Reading substitutions in a nanobody against an MmcQ/YjbR protein

The target is a bacterial DNA-binding protein of the MmcQ/YjbR family, or possibly one domain of it.

Target sequence: MSFSGATEEVQWEDHLLFKVGGKIFVISALDNTAENMMSMKCDPEIFDELVESEGIVPAPYLAKAKWIAVKKNCRLKPAELKALIKTSYNLVFQKLPKRVKTEIQFPS

Starting nanobody: QVQLVESGGGLVQVGGSLRLSCVVSGSDFDYLDMGWYRQAPGKRREMVADIFDEGITMYAGSVKGRFTISRDNAKKTSYLQMNNVKPEDTGVYYCRLDGLRSYWGQGTQVTVSS

Co-folded model of the target and the binder:
């Protein structure tokens, strides 16, 4: 799987961070016992509805920025999870400086 | 051109305090996430603290409660406040910026002595 310009890096001892332009768009726990499996940025228009779903909560420390945390007991199908990840990527990408977006889209 | 200049390292007694600074030039500073890493002789470079997004901080377990990372966007500077230092805090401390690529400073030595 890849999104244009996406990279991954293990940080914070036990988390895999997915970044575009150096900004995090997915935080994934490497510890199988972690209650929150993944966190990502969410479309603000669906945030309130989505966090009412079983296994989806506002992400700790990031809720005001409309990040959600997906728990192991969520009912998301793989395609739905992939769509949420894609949305997070797009939201983060669109906020990057224009110079950075251009370099990602047209690497020299 | 992005340049990082660390300062504030030196000799500090066990239990003492030290403040490291990293001044950044030639970048879109406000957009970049920042971190501090350290490397003791013969060991891998390890994360100490990160400050990212809208000021969210993460710390290595070994420094949590003793060290504080902060940033001052007006001065384009990141700070690492080191309190209650221990011998295992000895090492070279590196400032990191994370953008299209990672940028590292040249490092500043911290030596904790009894």
């Amino acid at each position: 799987m890849s999104f244009s310009g996406a990279t991954e890096e293990v940080q914070w001892e036990d988390h895999l961070l997915f970044k575009v332009g150096g900004k995090i768009f997915v935080i994934s726990a490497l510890d199988n016992t972690a209650e929150n499996m993944m966190s990502m940025k969410c479309d603000p228009e669906i945030f309130d509805e989505l966090v009412e779903s079983e296994g989806i909560v506002p992400a700790p420390y990031l809720a005001k920025a409309k990040w959600i945390a997906v728990k192991k007991n969520c009912r998301l199908k793989p395609a739905e999870l992939k769509a949420l990840i894609k949305t997070s990527y797009n939201l983060v990408f669109q906020k990057l400086p224009k110079r950075v977006k251009t370099e990602i889209q047209f690497p020299s | 051109q992005v340049q990082l200049v660390e300062s504030g390292g030196g000799l500090v007694q066990v239990g003492g305090s030290l403040r490291l600074s990293c001044v950044v030039s030639g970048s879109d500073f406000d957009y970049l996430d920042m971190g501090w890493y350290r490397q003791a002789p013969g060991k891998r470079r390890e994360m100490v603290a990160d400050i990212f997004d809208e000021g969210i901080t993460m710390y290595a377990g070994s420094v949590k409660g003793r060290f504080t990372i902060s940033r001052d966007n007006a001065k384009k500077t990141s700070y690492l406040q080191m309190n209650n230092v221990k011998p295992e805090d000895t090492g070279v401390y590196y400032c990191r910026l994370d953008g299209l690529r990672s940028y590292w400073g040249q490092g500043t030595q911290v030596t904790v002595s009894s």

The site spans target strands (E9, Q11, K19, K23, I24), loops (W12, E13, G21, G22, Y61, L62, L96, P97) and helical positions (R99, V100, E103, I104). Numbering runs sequentially along each chain, without an antibody scheme. All structures and binding effects here come from computation, and none is an experimental result. Each variant alters the running best, initially the starting nanobody, and is compared with it.

1. Problem: Binder Y31 in CDR1 packs against target K23, L96, P97 and V100 and hydrogen-bonds with G21 and K23. Binder L100 in CDR3 rests on target V100, E103 and I104. What do Y31D and L100W do together? Solution: The variant underperforms in silico, with no reliable binding pose. Aspartate probably cannot replace the ring's nonpolar surface, and tryptophan may be too bulky, but their effects cannot be separated.

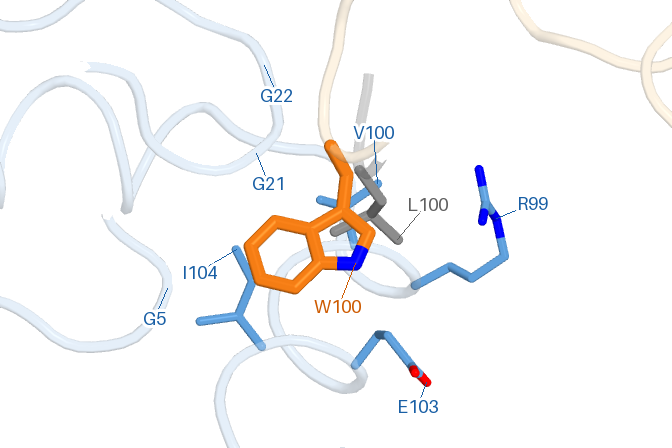
L100W near target V100, E103 and I104, overlaid on the earlier pose, with the old side chain gray, the new one orange and target residues blue. Only one of the repeated predictions is pictured each time, with dashes for its possible hydrogen bonds; the text counts only contacts that most of the models share.

2. Problem: Binder M58 in CDR2 lies against target W12. How does M58I fare? Solution: It comes out ahead in the prediction and joins the running best. Isoleucine keeps the W12 contact, and binder K64 gains a hydrogen bond to target Y61. A branched, less flexible side chain may sit more steadily against the indole ring.

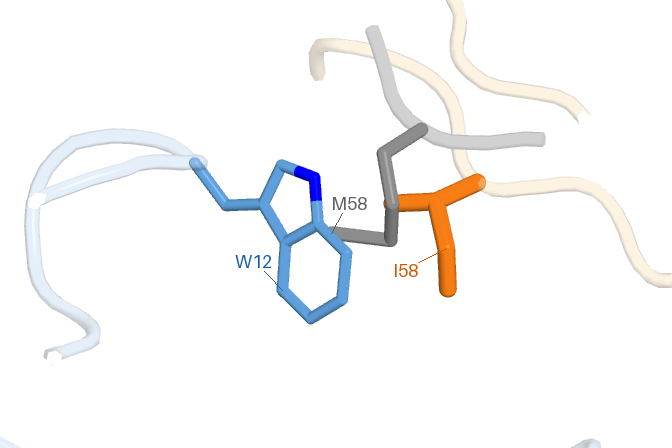
M58I beside target W12.

3. Problem: Binder I56 in CDR2 starts out touching target L62. What follows from I56L? Solution: The substitution is predicted to impair binding, and the model cannot place the nanobody with confidence. The two residues are isomers, so shape probably matters, perhaps the branch next to the backbone.

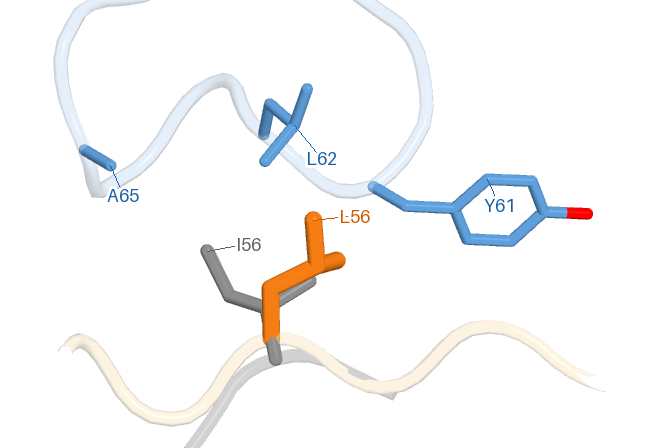
I56L with target Y61, L62 and A65.

4. Problem: Binder L32 in CDR1 only grazes target K23. What is the effect of L32R? Solution: This variant outperforms the running best in silico and replaces it. Arginine makes no lasting target contact. Elsewhere, binder S27 gains a hydrogen bond to target R99, binder D28 packs on target P97, and binder D53 forms a salt bridge with target K23, while binder K64 loses its bond. The benefit seems indirect, possibly through loop positioning.

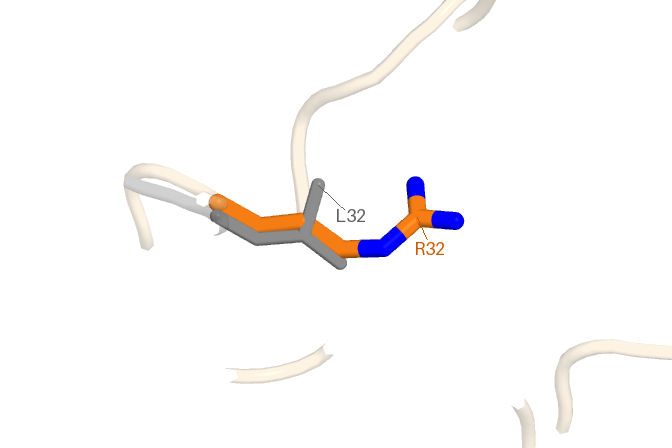
L32R, with no target residue near enough to draw.

5. Problem: Binder G99 in CDR3 shares a backbone hydrogen bond with target G22. How does G99E compare? Solution: It comes out behind in the prediction. Glutamate keeps that bond, forms a salt bridge with target R99 and touches target V100, while binder R32 bonds to target G21. However, binder S27 and Y31 lose their hydrogen bonds to the target, suggesting that the added side chain disturbs CDR1.

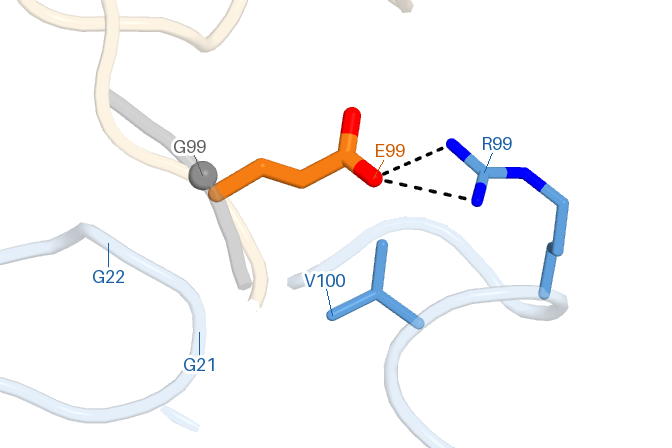
G99E among target G21, G22, R99 and V100.

6. Problem: Binder D33 in CDR1 packs against target K23 and forms a salt bridge with it, and binder I56 now touches target Y61 and L62. What happens with D33G and I56N? Solution: Together they are predicted to impair binding severely, leaving no dependable pose. Glycine removes a charge partner and asparagine puts a polar group against a largely nonpolar patch. Either could be responsible.

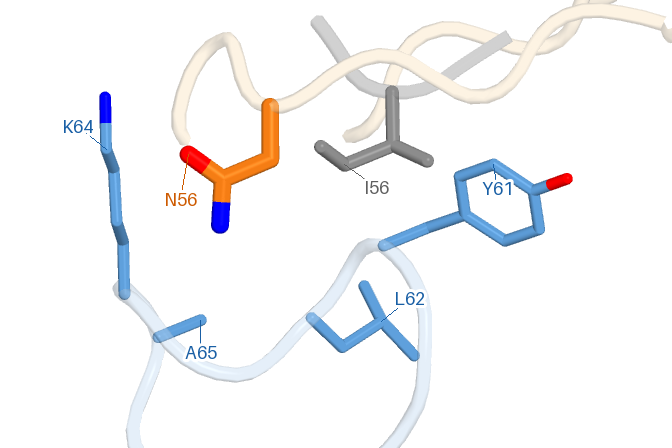
I56N near target Y61, L62, K64 and A65.

7. Problem: Binder F52 in CDR2 packs against target W12 and I24, and binder L100 against target V100, E103 and I104. How do F52M and L100F perform? Solution: The pair underperforms in silico. Methionine only brushes target I24 and L62, while phenylalanine retains leucine's partners and adds a backbone hydrogen bond with target G21. Reduced packing at 52 or extra bulk at 100 could explain the result.

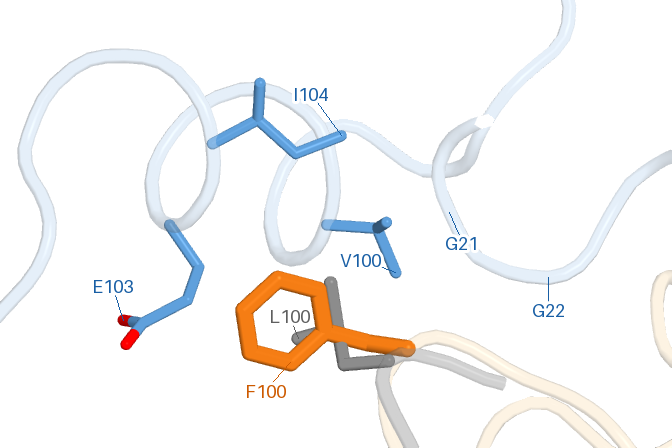
L100F with target G21, G22, V100, E103 and I104.

8. Problem: Binder Y31 lies against target K23, L96, P97 and V100. Binder D98 in CDR3 forms a salt bridge with target K19 and touches G22. What comes of Y31D with D98W? Solution: The variant falls far behind in the prediction and has no trustworthy pose. It gives up both an aromatic ring and a charge pair. Y31D also appears in variant 1, which casts suspicion on it without isolating it.

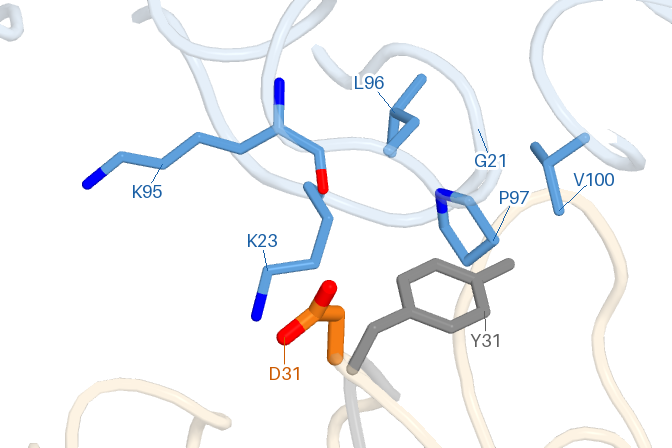
Y31D overlaid on the earlier pose, near target G21, K23, L96, P97 and V100.

9. Problem: Binder D28 in CDR1 touches target P97 and forms a salt bridge with R99. What does D28G do? Solution: It underperforms by a wide margin in silico. Glycine holds no steady contact, and binder S27 and Y31 lose their hydrogen bonds to the target, although binder E54 gains a salt bridge with target K23. The aspartate probably anchors CDR1, which glycine may also loosen.

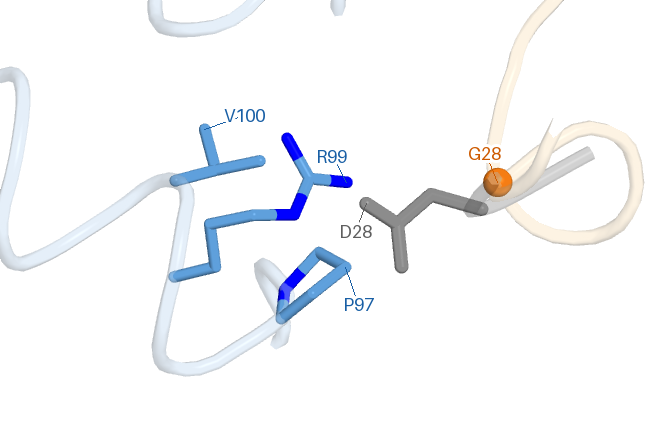
D28G beside target P97, R99 and V100.

10. Problem: Binder F52 contacts target W12 and I24, and binder I56 contacts target Y61 and L62. How do F52L and I56V fare? Solution: They are predicted to improve binding, and both enter the running best. Leucine only skims target I24 and L62, and valine target Y61 and L62, while binder E54 gains a salt bridge with target K23. Smaller side chains may let CDR2 settle differently, though neither can be credited alone. Lighter packing at 52 is therefore an incomplete explanation for variant 7.

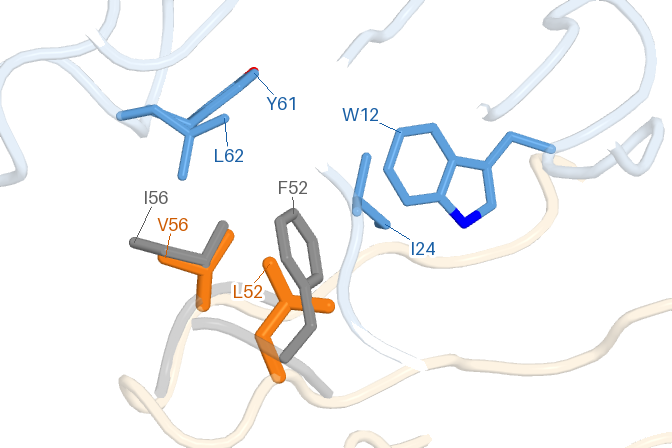
F52L and I56V with target W12, I24, Y61 and L62.

11. Problem: Binder D33 pairs with target K23. What is the result of D33W? Solution: The variant comes out far behind in the prediction, with no convincing pose. A large neutral ring cannot balance the lysine's charge and may crowd it. This single substitution shows that the position is sensitive in its own right.

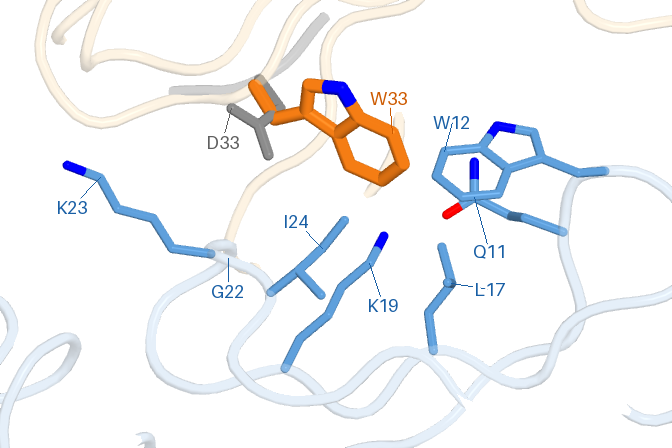
D33W near target Q11, W12, K19, K23 and I24.

12. Problem: Binder G99 meets target G22 backbone to backbone. How does G99R perform? Solution: It is predicted to impair binding sharply, and no reliable pose emerges. Arginine probably crowds the site, as glutamate may, and could also be repelled by target R99.

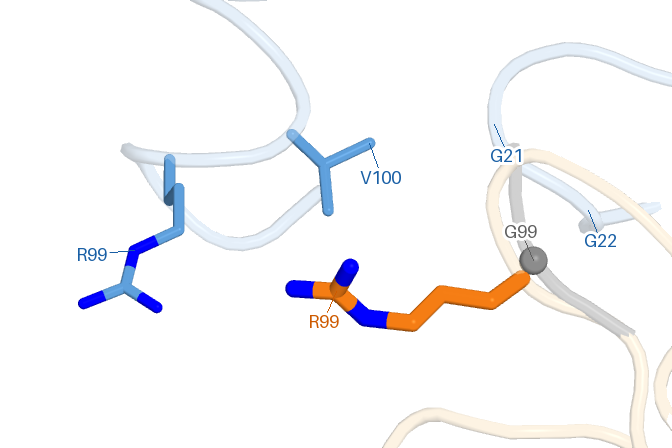
G99R among target G21, G22, R99 and V100.

13. Problem: Binder M34 in CDR1 has no steady target contact, and binder I58 rests on target W12. What follows from M34V with the reversion I58M? Solution: The variant greatly underperforms in silico. Valine stays clear of the target and methionine still touches W12. Binder G61 gains a backbone hydrogen bond to target E13, but binder R32 approaches the like-charged target R99, and binder S27, D28 and Y31 lose contacts with target R99, P97 and G21, respectively. Variant 2 suggests that the reversion contributes, and M34V may shift CDR1 from within.

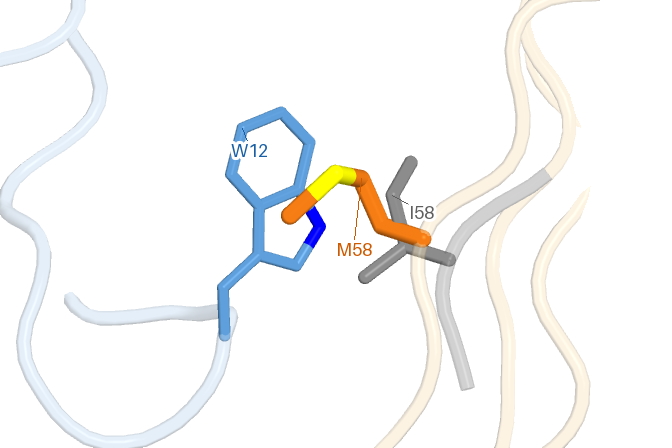
I58M beside target W12.

14. Problem: Binder G99 bonds to the backbone of target G22. What is the effect of G99S? Solution: It comes out behind in the prediction. The backbone bond survives, but binder S27 and Y31 lose their hydrogen bonds, as with glutamate. Since small, acidic and basic replacements all trail, the position probably needs glycine's lack of a side chain or its backbone freedom.

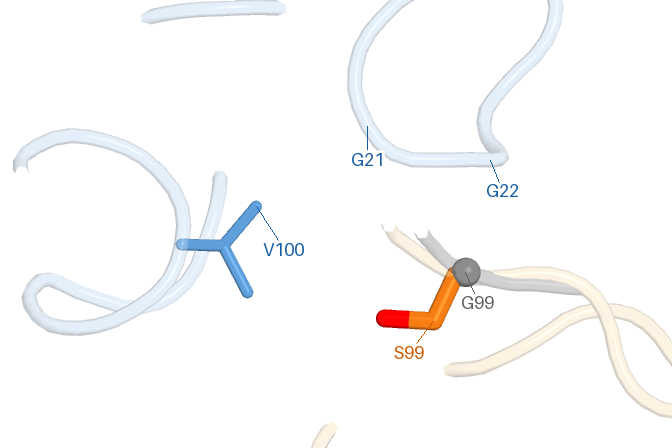
G99S with target G21, G22 and V100.

15. Problem: Binder D33 in CDR1 and D53 in CDR2 both form salt bridges with target K23. What do D33Y and D53W do? Solution: Predicted binding is heavily impaired, and the pose becomes uncertain. Bulky rings replace acids around the lysine. Given variant 11, the change at 33 may be enough to account for this.

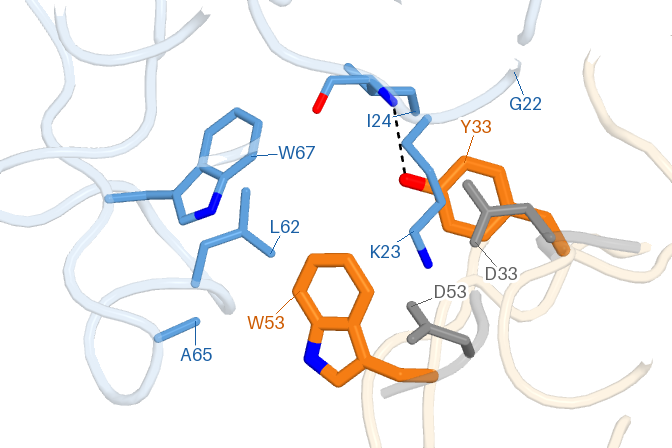
D33Y and D53W near target G22, K23, I24, L62 and W67.

16. Problem: Binder S27 in CDR1 hydrogen-bonds to target R99, and binder D53 pairs with target K23. How do S27P and D53A compare with the running best? Solution: They outperform it in silico and are kept. Proline packs against target R99 and may stiffen CDR1. Alanine makes only faint contact with target K23, which still has binder D33 and E54 as partners. The salt bridge from 53 seems dispensable here, though the gain cannot be assigned to either substitution.

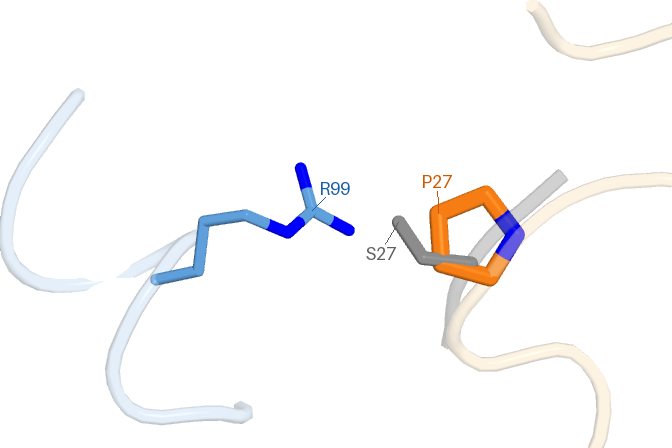
S27P beside target R99.

Variant 16 is the overall best, carrying S27P, L32R, F52L, D53A, I56V and M58I. It comes out far ahead of the start in the prediction, with a confidently modelled interface.

Final nanobody: QVQLVESGGGLVQVGGSLRLSCVVSGPDFDYRDMGWYRQAPGKRREMVADILAEGVTIYAGSVKGRFTISRDNAKKTSYLQMNNVKPEDTGVYYCRLDGLRSYWGQGTQVTVSS

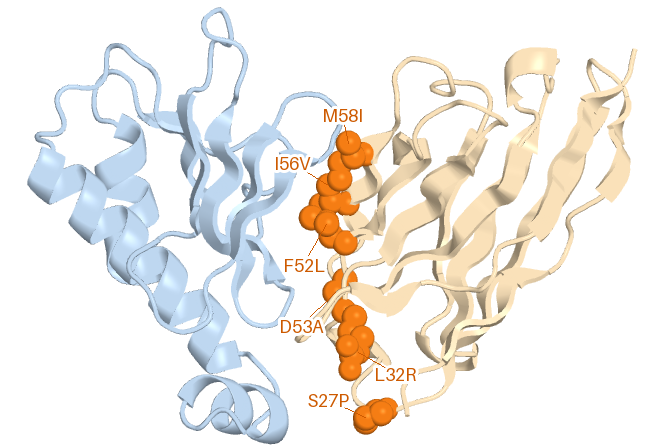
The final complex, with the target pale blue, the binder pale orange and side chains that differ from the start as orange spheres.

For this target, the predictions favor acids at binder 28 and 33, facing target R99 and K23, and glycine at 99 against target G22. They also favor keeping binder Y31 against target K23, L96, P97 and V100, D98 against target K19, and L100 against the target helix, although these are changed only in pairs. Target W12 suits isoleucine at binder 58, and leucine at 52 with valine at 56 suits the patch around target L62. Proline at 27 with alanine at 53 is favored, as is arginine at 32, despite its final position near target R99. Binder Y37 and D50 (to target Q11), M47 (to W12), E54 (to K23) and R96 (to E9) make contacts but remain untested.

The predictions argue against rings at binder 33, losing the acid at 28, leucine at 56, and side chains at 99, even one that gains a salt bridge at the expense of CDR1's hydrogen bonds.